# Side-chain swaps in a minibinder against an integrase catalytic domain

The target is an integrase catalytic domain-containing protein from Lactobacillaceae, and the sequence used here may be just one domain of it.

Target sequence: MTTQLAFENKLSFKAGLKRVTDTTEVLYGIDQVKKARVHVVLDLYGRYALSYNISPTETAVSAIEVFKRAFKVEPDAHPLIHTDRGSAYCSMAFNDYLADQNCVHSMSHPGHPWENSPMERWWNDFKLIWLAKRSRPKTLTELEQSVKGAIKYFNTQRAYTSKNGLTAEKFRAQAA

Starting minibinder, 70 residues: MDVDLEGIRITVEVDRARGRVTFRFRGDDYVAPLPEGVRGPDSGATDAEVRAEAVARALEQARAFLEMER

Predicted starting complex, target first:
């Protein structure tokens, strides 16, 4: 078991307890010169993707939107929300929103990259397993369909050895 | 202000106007809401009462982290 996996088990022993979020830049368009920011919120228990948002830039508004969508899925949850120190996540608007949801916002120190490792692993899977094996999206609509497909695949279809052969969905459900 | 939990220093700061406590624990920063009873300028709480509630909130969260790690 890697140090990263052991760390995830310690921090996410119960579904709904901690969520992580981050954004990544994805290129799209015929010549891949168009840029979008893809936001994902993961439940740390099982690395289950609760929501996504796609925006042209990373702003407090776009970061808040992905959490509004996550809380729509699980409206009674008051999880710990973990992020890096990106400007959107340090903003007053983002922190006001999370406080209004009665959530604690945790921001990693620059020297603690391991605290966002589940998100890095999810981005690697998205880029190296999903995007790399498919034609790159030519439009924003195609990018959104690709993100939806990836989330469905990683949540409900891919089995993980670290979850005893379960999908993220089934692993998470056994804590319910 | 600094408090100690099991030998770990926790730095706590209060933003009473915004109803927030911030604290640093093991190198990470946290932002949490103040309890509703002391939140906001109309609560009637003294500065000392607000600080005590902020410290209690930070300790509550830090203890929860340590308990989960056992």
């Amino acid at each position: 078991m890697t140090t990263q996996l052991a760390f995830e088990n310690k921090l996410s022993f119960k579904a709904g307890l901690k969520r992580v979020t981050d954004t990544t830049e994805v290129l799209y368009g015929i010549d891949q010169v168009k840029k979008a920011r893809v936001h994902v919120v993961l439940d740390l228990y099982g690395r289950y993707a609760l929501s996504y948002n796609i925006s042209p830039t990373e702003t407090a508004v776009s970061a808040i939107e992905v959490f509004k969508r996550a809380f729509k899925v699980e409206p009674d949850a008051h999880p710990l929300i973990h992020t890096d120190r990106g400007s959107a996540y340090c903003s007053m608007a983002f922190n006001d929103y999370l406080a209004d949801q009665n959530c604690v916002h945790s921001m990693s120190h620059p020297g603690h990259p391991w605290e966002n490792s589940p998100m890095e692993r999810w981005w690697n899977d998205f880029k190296l397993i999903w995007l790399a094996k498919r034609s790159r999206p030519k439009t924003l609509t195609e990018l959104e369909q690709s993100v939806k497909g990836a989330i469905k695949y990683f949540n409900t279809q891919r089995a993980y050895t670290s979850k005893n052969g379960l999908t993220a969905e089934k692993f998470r459900a056994q804590a319910a | 202000m600094d408090v100690d939990l099991e030998g770990i220093r926790i730095t706590v700061e209060v933003d009473r106007a915004r109803g927030r406590v911030t604290f640093r624990f093991r190198g990470d920063d946290y932002v949490a809401p103040l309890p509703e009873g002391v939140r906001g300028p109309d609560s009637g709480a003294t500065d000392a009462e607000v600080r005590a509630e902020a410290v209690a909130r930070a300790l509550e969260q830090a203890r929860a982290f340590l308990e989960m790690e056992r």

The site centers on a target strand, V104 to M107, which pairs with the binder's fourth strand through backbone hydrogen bonds. Target L80 and F13 offer a hydrophobic surface to the binder's helix, while a target helix carrying M92 and D96 faces binder R18 and R20.

All structures here are predicted, and every verdict on binding is computed from them rather than measured. Each variant is made from, and compared with, the best design so far, called the parent.

## 1. D29E

D29E is computed to be neutral, so the starting design remains the parent. On the binder's pairing strand, glutamate keeps the salt bridge to target R85 and the backbone hydrogen bond to target M107, though it loses aspartate's packing against R85. The extra methylene seems to offer nothing.

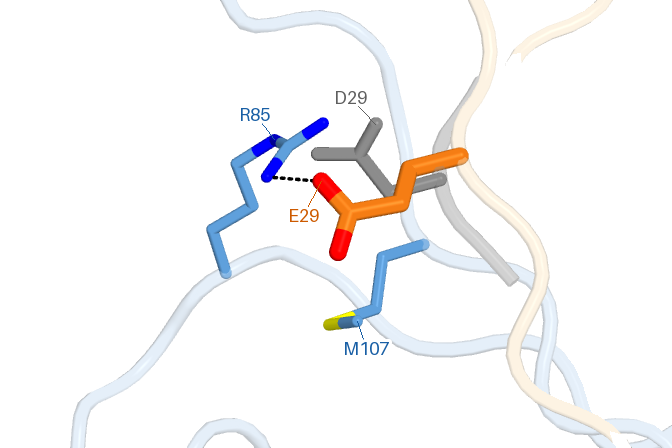
D29E beside target R85 and M107, with the old side chain gray, the new one orange and target residues blue. Here and below, any dashes link polar atoms that lie close in one sampled model; the text counts only contacts that most of the models share.

## 2. Q61V

Q61V is computed to be favorable and becomes the parent. Glutamine on the binder's helix only grazes target V104, whereas valine packs against both V104 and F13, probably a better chemical match for that nonpolar surface. The pose shifts, bringing binder A64 onto target F13. Binder A32 leaves target V104, and binder D28 loses its hydrogen bond to the target H109 backbone.

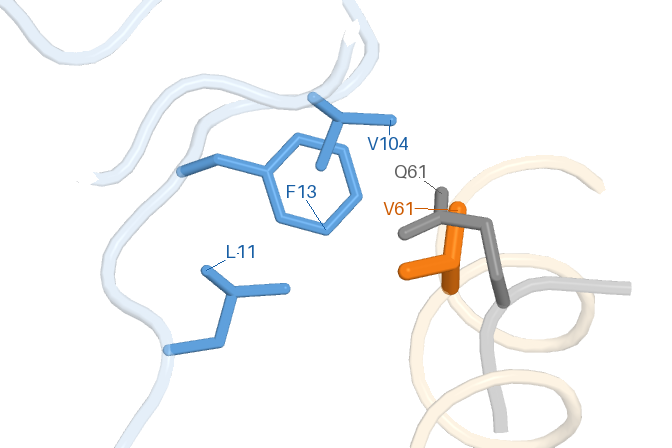
Q61V with target L11, F13 and V104.

## 3. D29T/F65V

Together, D29T/F65V is computed to be strongly favorable, and both swaps are carried forward. Threonine replaces the salt bridge to target R85 with a hydrogen bond, keeps the backbone pairing with target M107 and now packs against that residue too. Its β-branched shape generally suits a strand. On the helix, valine gives up phenylalanine's packing with target A15 and L80, only brushing the latter.

Binder M68 now reaches L80, binder D28 and A32 recover their lost contacts, and binder V61 leaves target F13. The gain cannot be assigned to either swap alone.

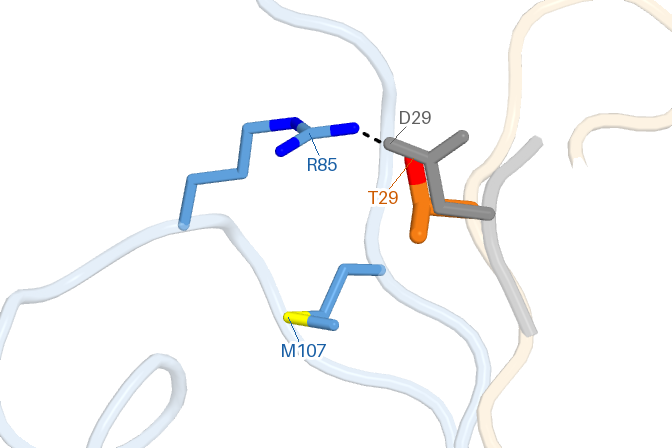
D29T with target R85 and M107.

## 4. R18K/R20M

The computed effect of R18K/R20M is neutral, and the parent stays. Binder R18, in a loop, lies against target M92 and forms a salt bridge with D96; lysine merely skims M92. On the third strand, methionine trades arginine's salt bridges to target D96 and D100, and its contact with A99, for packing against M92 and N95. The binder sits differently, so new packing may offset the lost charge pairs.

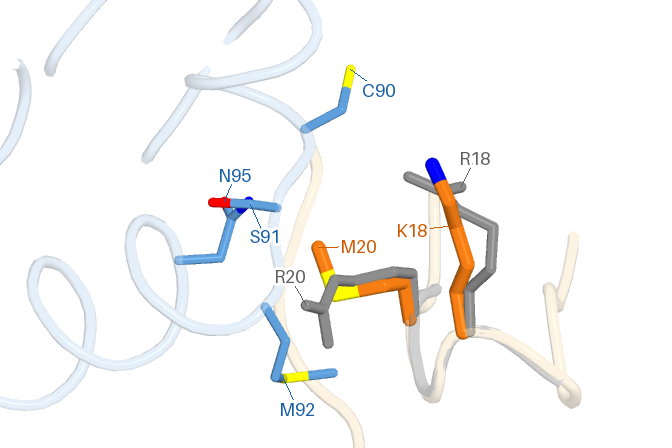
R18K/R20M with target C90, S91, M92 and N95, the old binder superimposed on the new pose.

## 5. R20H

R20H is computed to be favorable and joins the parent. The salt bridges to target D96 and D100 go, but histidine settles against N95, D96 and A99 and hydrogen-bonds to D96. A compact ring that both packs and makes a polar contact seems to suit this target helix better than a long, flexible cation.

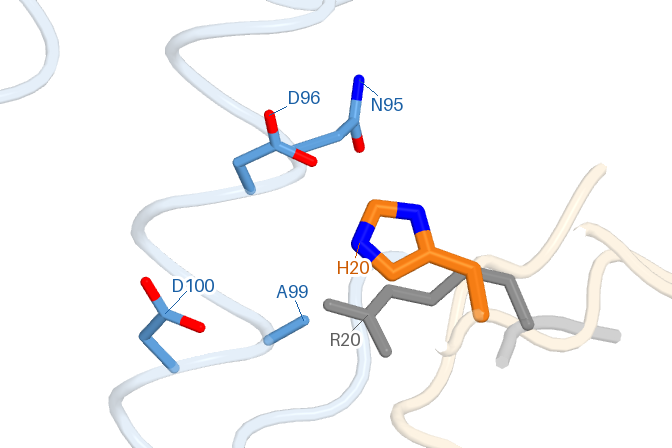
R20H with target N95, D96, A99 and D100.

## 6. E60D

E60D makes no appreciable computed difference and is not kept. Glutamate on the binder's helix has only a glancing contact with target N9, and the shorter aspartate has no steady partner. There is apparently little to lose here.

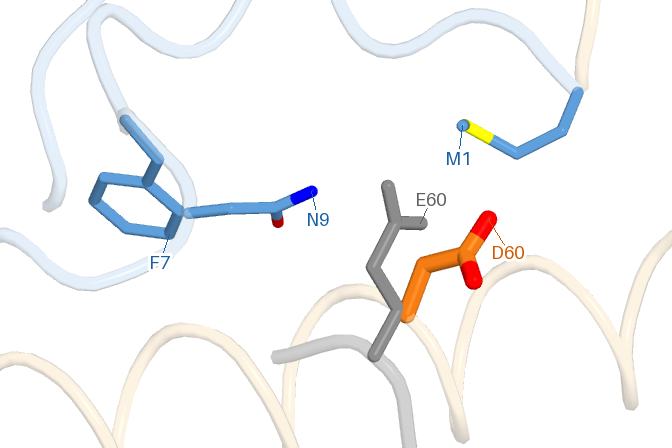
E60D with target M1, F7 and N9.

## 7. E69P

E69P is also computed to be neutral, leaving the parent unchanged. Proline rests against target F13, which glutamate hardly reaches. Proline usually disrupts a helix, but this close to the binder's C-terminus it probably has little to disturb.

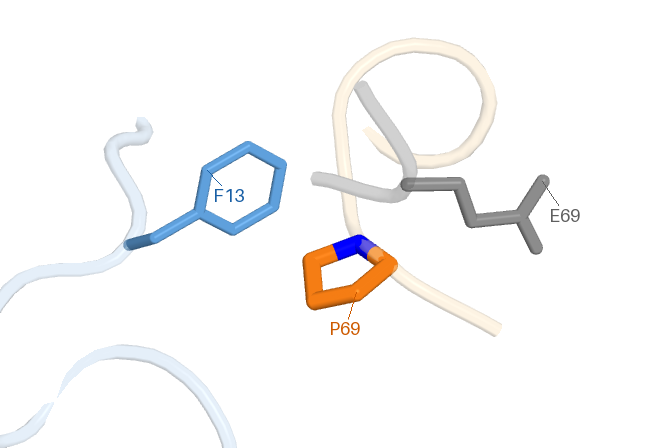
E69P with target F13.

## 8. A32I/A64D

A32I/A64D is computed to be strongly unfavorable. On the pairing strand, isoleucine contacts target V104 just as alanine does. On the helix, aspartate loses alanine's packing against target L11, and elsewhere binder Y30 comes off target L80. A charge beside a hydrophobic patch and extra bulk on the strand are both plausible costs, which this variant cannot separate.

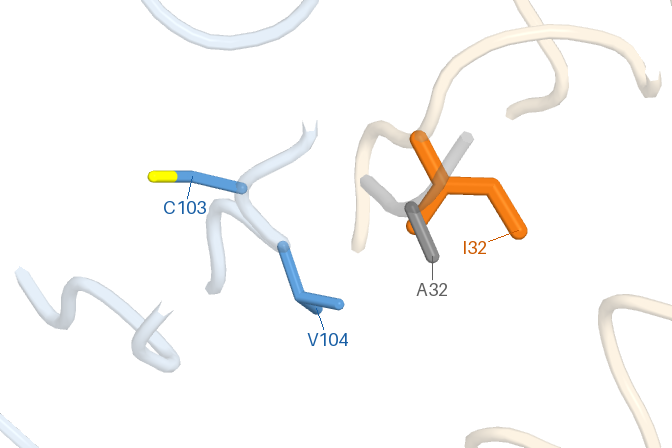
A32I with target C103 and V104.

## 9. R18G

Removing the side chain with R18G is computed to be unfavorable. The binder's loop loses its packing against target M92 and its salt bridge to D96, and may also become floppier. Lysine is tolerated here without that bridge, albeit alongside R20M and in another pose, so the bridge may not be the whole explanation.

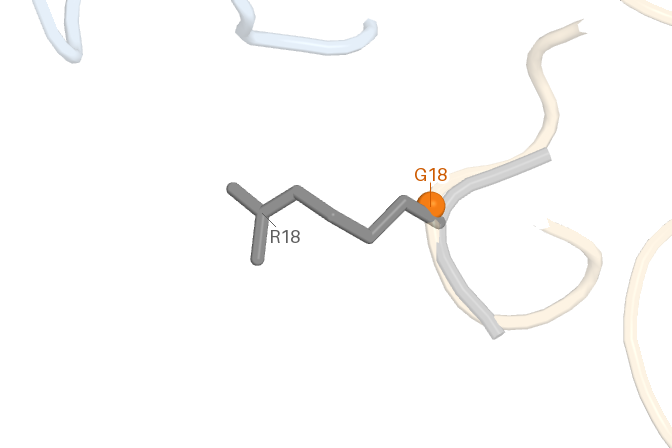
R18G, with the old binder superimposed on the new pose and no target residue near enough to draw.

## 10. Y30Q

The computed result for Y30Q is unfavorable. From the pairing strand, tyrosine spans target L80 and S106. Glutamine lies against target V104 and S106 and adds a hydrogen bond to S106, but lets go of L80, while binder M68 loses target F13 and L80. The new bond apparently cannot replace an aromatic ring that helps hold this hydrophobic cluster together.

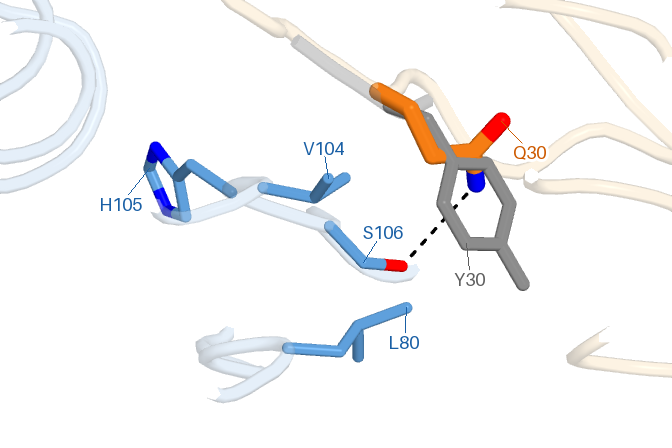
Y30Q with target L80, V104, H105 and S106.

## 11. T29F/V61W

T29F/V61W is computed to be unfavorable by a wide margin. Phenylalanine preserves the backbone pairing and packing with target M107 but has no hydroxyl for target R85. Tryptophan, like valine, contacts target V104. Binder M68 loses target F13, although binder D28 gains a hydrogen bond to target H112 and binder Y30 reaches V104. The missing polar contact, crowding by the large rings, or both could be responsible.

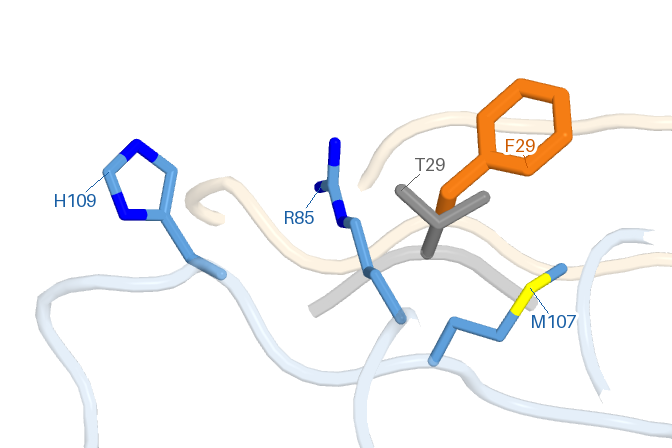
T29F with target R85, M107 and H109.

## 12. R26K

R26K is computed to be neutral and is set aside. Arginine in this binder loop just brushes target H112, and lysine holds no lasting contact. The pose shifts, but the side chain seems peripheral to the interface.

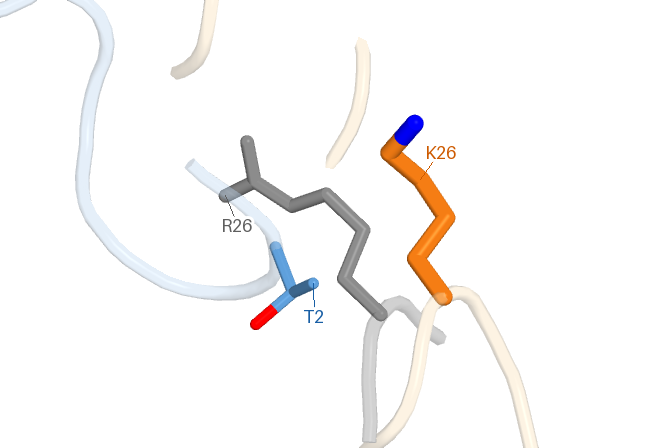
R26K with target T2.

## 13. A32V

On its own, A32V is computed to be unfavorable. Valine still meets target V104, but binder M68 loses target L80. Taken with the earlier isoleucine variant, this suggests that position 32 has little room for a branched side chain, although its own contacts reveal no direct penalty.

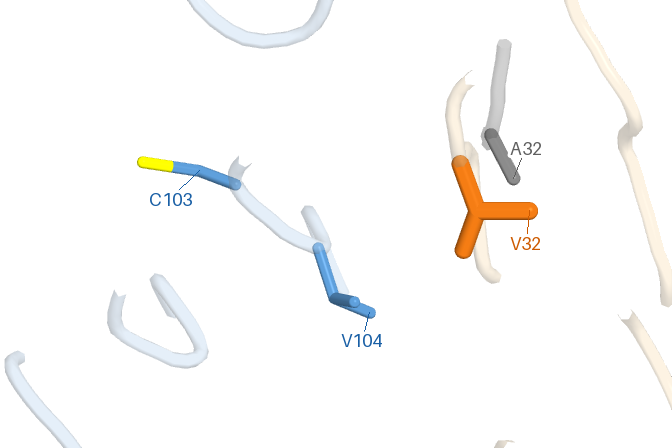
A32V with target C103 and V104.

## 14. D28N

D28N leaves the computed outcome essentially unchanged and is not carried forward. Aspartate on the pairing strand makes only light contact with target H82, M107, S108, H109 and H112. Asparagine packs against M107 and hydrogen-bonds to target E115. An amide looks a better neighbor for that glutamate, so the contacts do not explain the lack of gain.

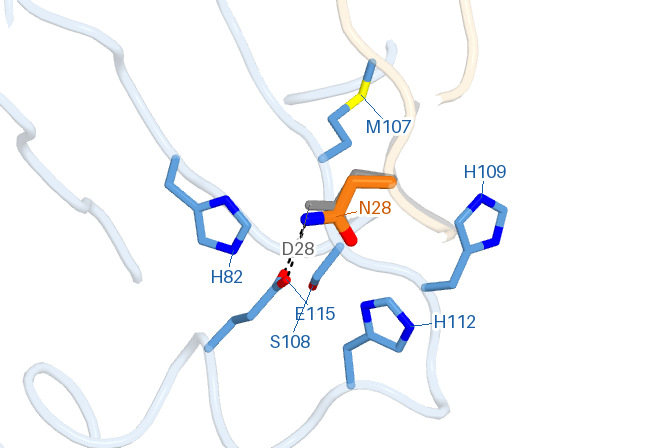
D28N with target H82, M107, S108, H109, H112 and E115.

## 15. V65M/R70F

The pair V65M/R70F is computed to be unfavorable. Methionine extends from the binder's helix onto target F13 and L80, where valine only grazes L80. The terminal phenylalanine meets target K18, whereas arginine has no steady partner. Binder P33 gains target L11, and binder M68 exchanges target L80 for A15. Methionine may be displacing M68, but neither swap is isolated and the added contacts do not explain the decline.

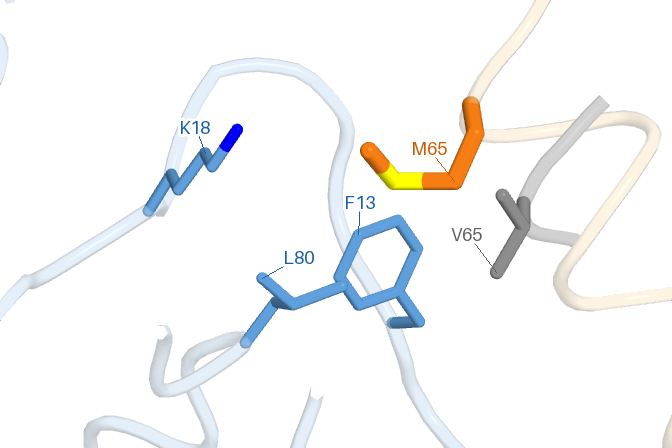
V65M with target F13, K18 and L80.

## 16. V31R/A64S

For V31R/A64S, the computed effect is unfavorable. Arginine retains valine's backbone pairing with target H105 and its packing against N95, and adds a hydrogen bond to N95. Serine loses alanine's contact with target L11, as aspartate does. That points toward a nonpolar preference at binder position 64, though losing a good strand former at 31 could also contribute.

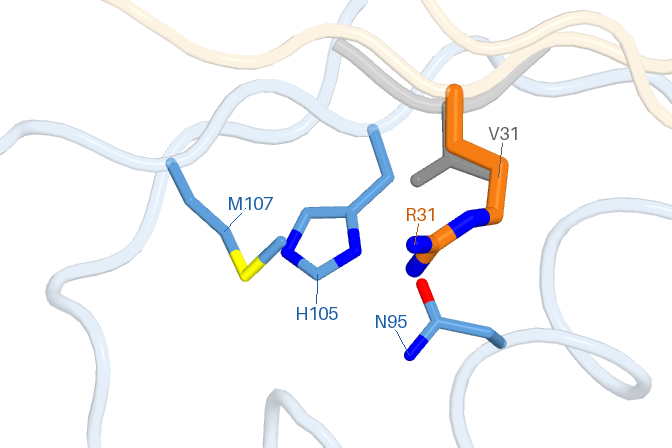
V31R with target N95, H105 and M107.

## 17. D28F/V65I

D28F/V65I is computed to be unfavorable. Phenylalanine replaces aspartate's light contacts with packing against target H82, S108 and W114, while isoleucine skims target A15 instead of L80. Binder G27 gains a backbone hydrogen bond with target H109 and binder Y30 reaches target V104, but binder M68 leaves target F13 and L80. Gains along the strand may come at the expense of the helix, and either swap could be the cause.

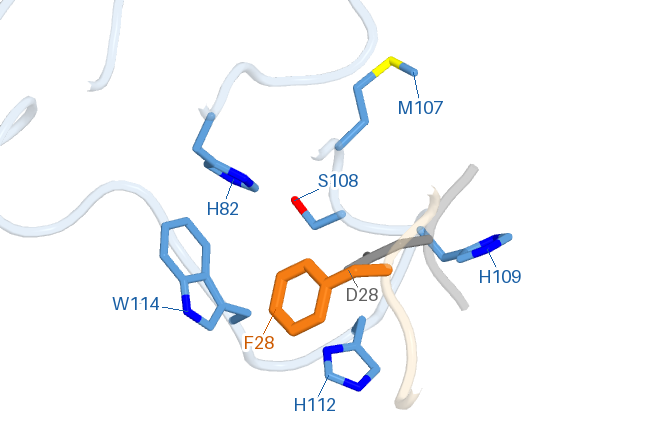
D28F with target H82, M107, S108, H109, H112 and W114.

## 18. R51E

The charge reversal R51E is computed to be neutral, and the parent stands. Neither side chain at this helix position engages the target steadily. Binder V61 picks up target F13 while binder M68 loses target L80, which cautions against blaming earlier declines on that M68 contact alone.

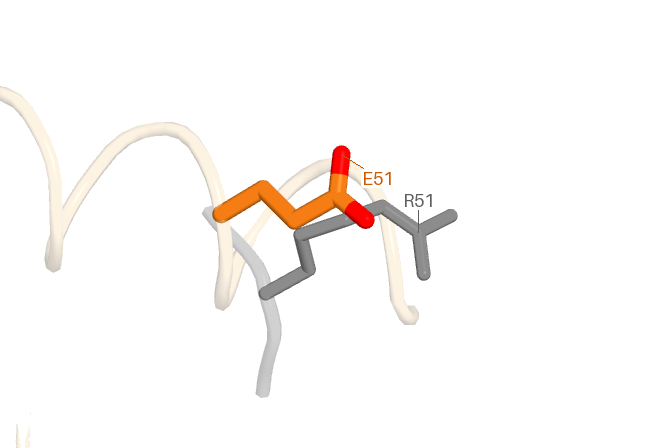
R51E, with no target residue near enough to draw.

## The best design and what the predictions favor

The best design overall carries R20H/D29T/Q61V/F65V. It is computed to be far more favorable than the start, and its interface is predicted with confidence.

Final sequence: MDVDLEGIRITVEVDRARGHVTFRFRGDTYVAPLPEGVRGPDSGATDAEVRAEAVARALEVARAVLEMER

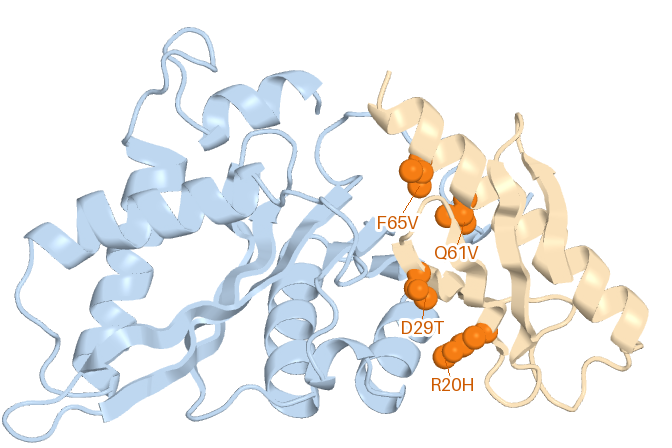
The final complex, with the target pale blue, the binder pale orange and side chains that differ from the start as orange spheres.

The predictions favor a binder strand whose positions 29 and 31 pair with the backbone of target M107 and H105. Threonine at 29 supplies a hydroxyl for target R85 as well as packing, though its benefit is seen only together with F65V. An aromatic at 30 covers target L80 and S106, valine at 31 meets target N95, and a small alanine at 32 fits against target V104.

On the binder's helix, they favor modest nonpolar side chains: V61 against target V104, A64 against target L11, and a compact V65 beside M68, which reaches target F13, K18 and L80. Facing the target helix, they favor histidine at 20 for packing and a hydrogen bond to D96, and a long, positively charged residue at 18 near M92 and D96. Binder P33 against target A99 and a hydrogen bond from binder R39 to target N102 complete the interface.

The predictions argue against glycine at 18, glutamine at 30 and branched residues at 32. Less certainly, because the swaps come in pairs, they disfavor polar residues at 64, arginine at 31, large aromatics at 28, 29, 61 or 70, and side chains larger than valine at 65. Extra contacts alone do not reliably improve predicted binding to this target.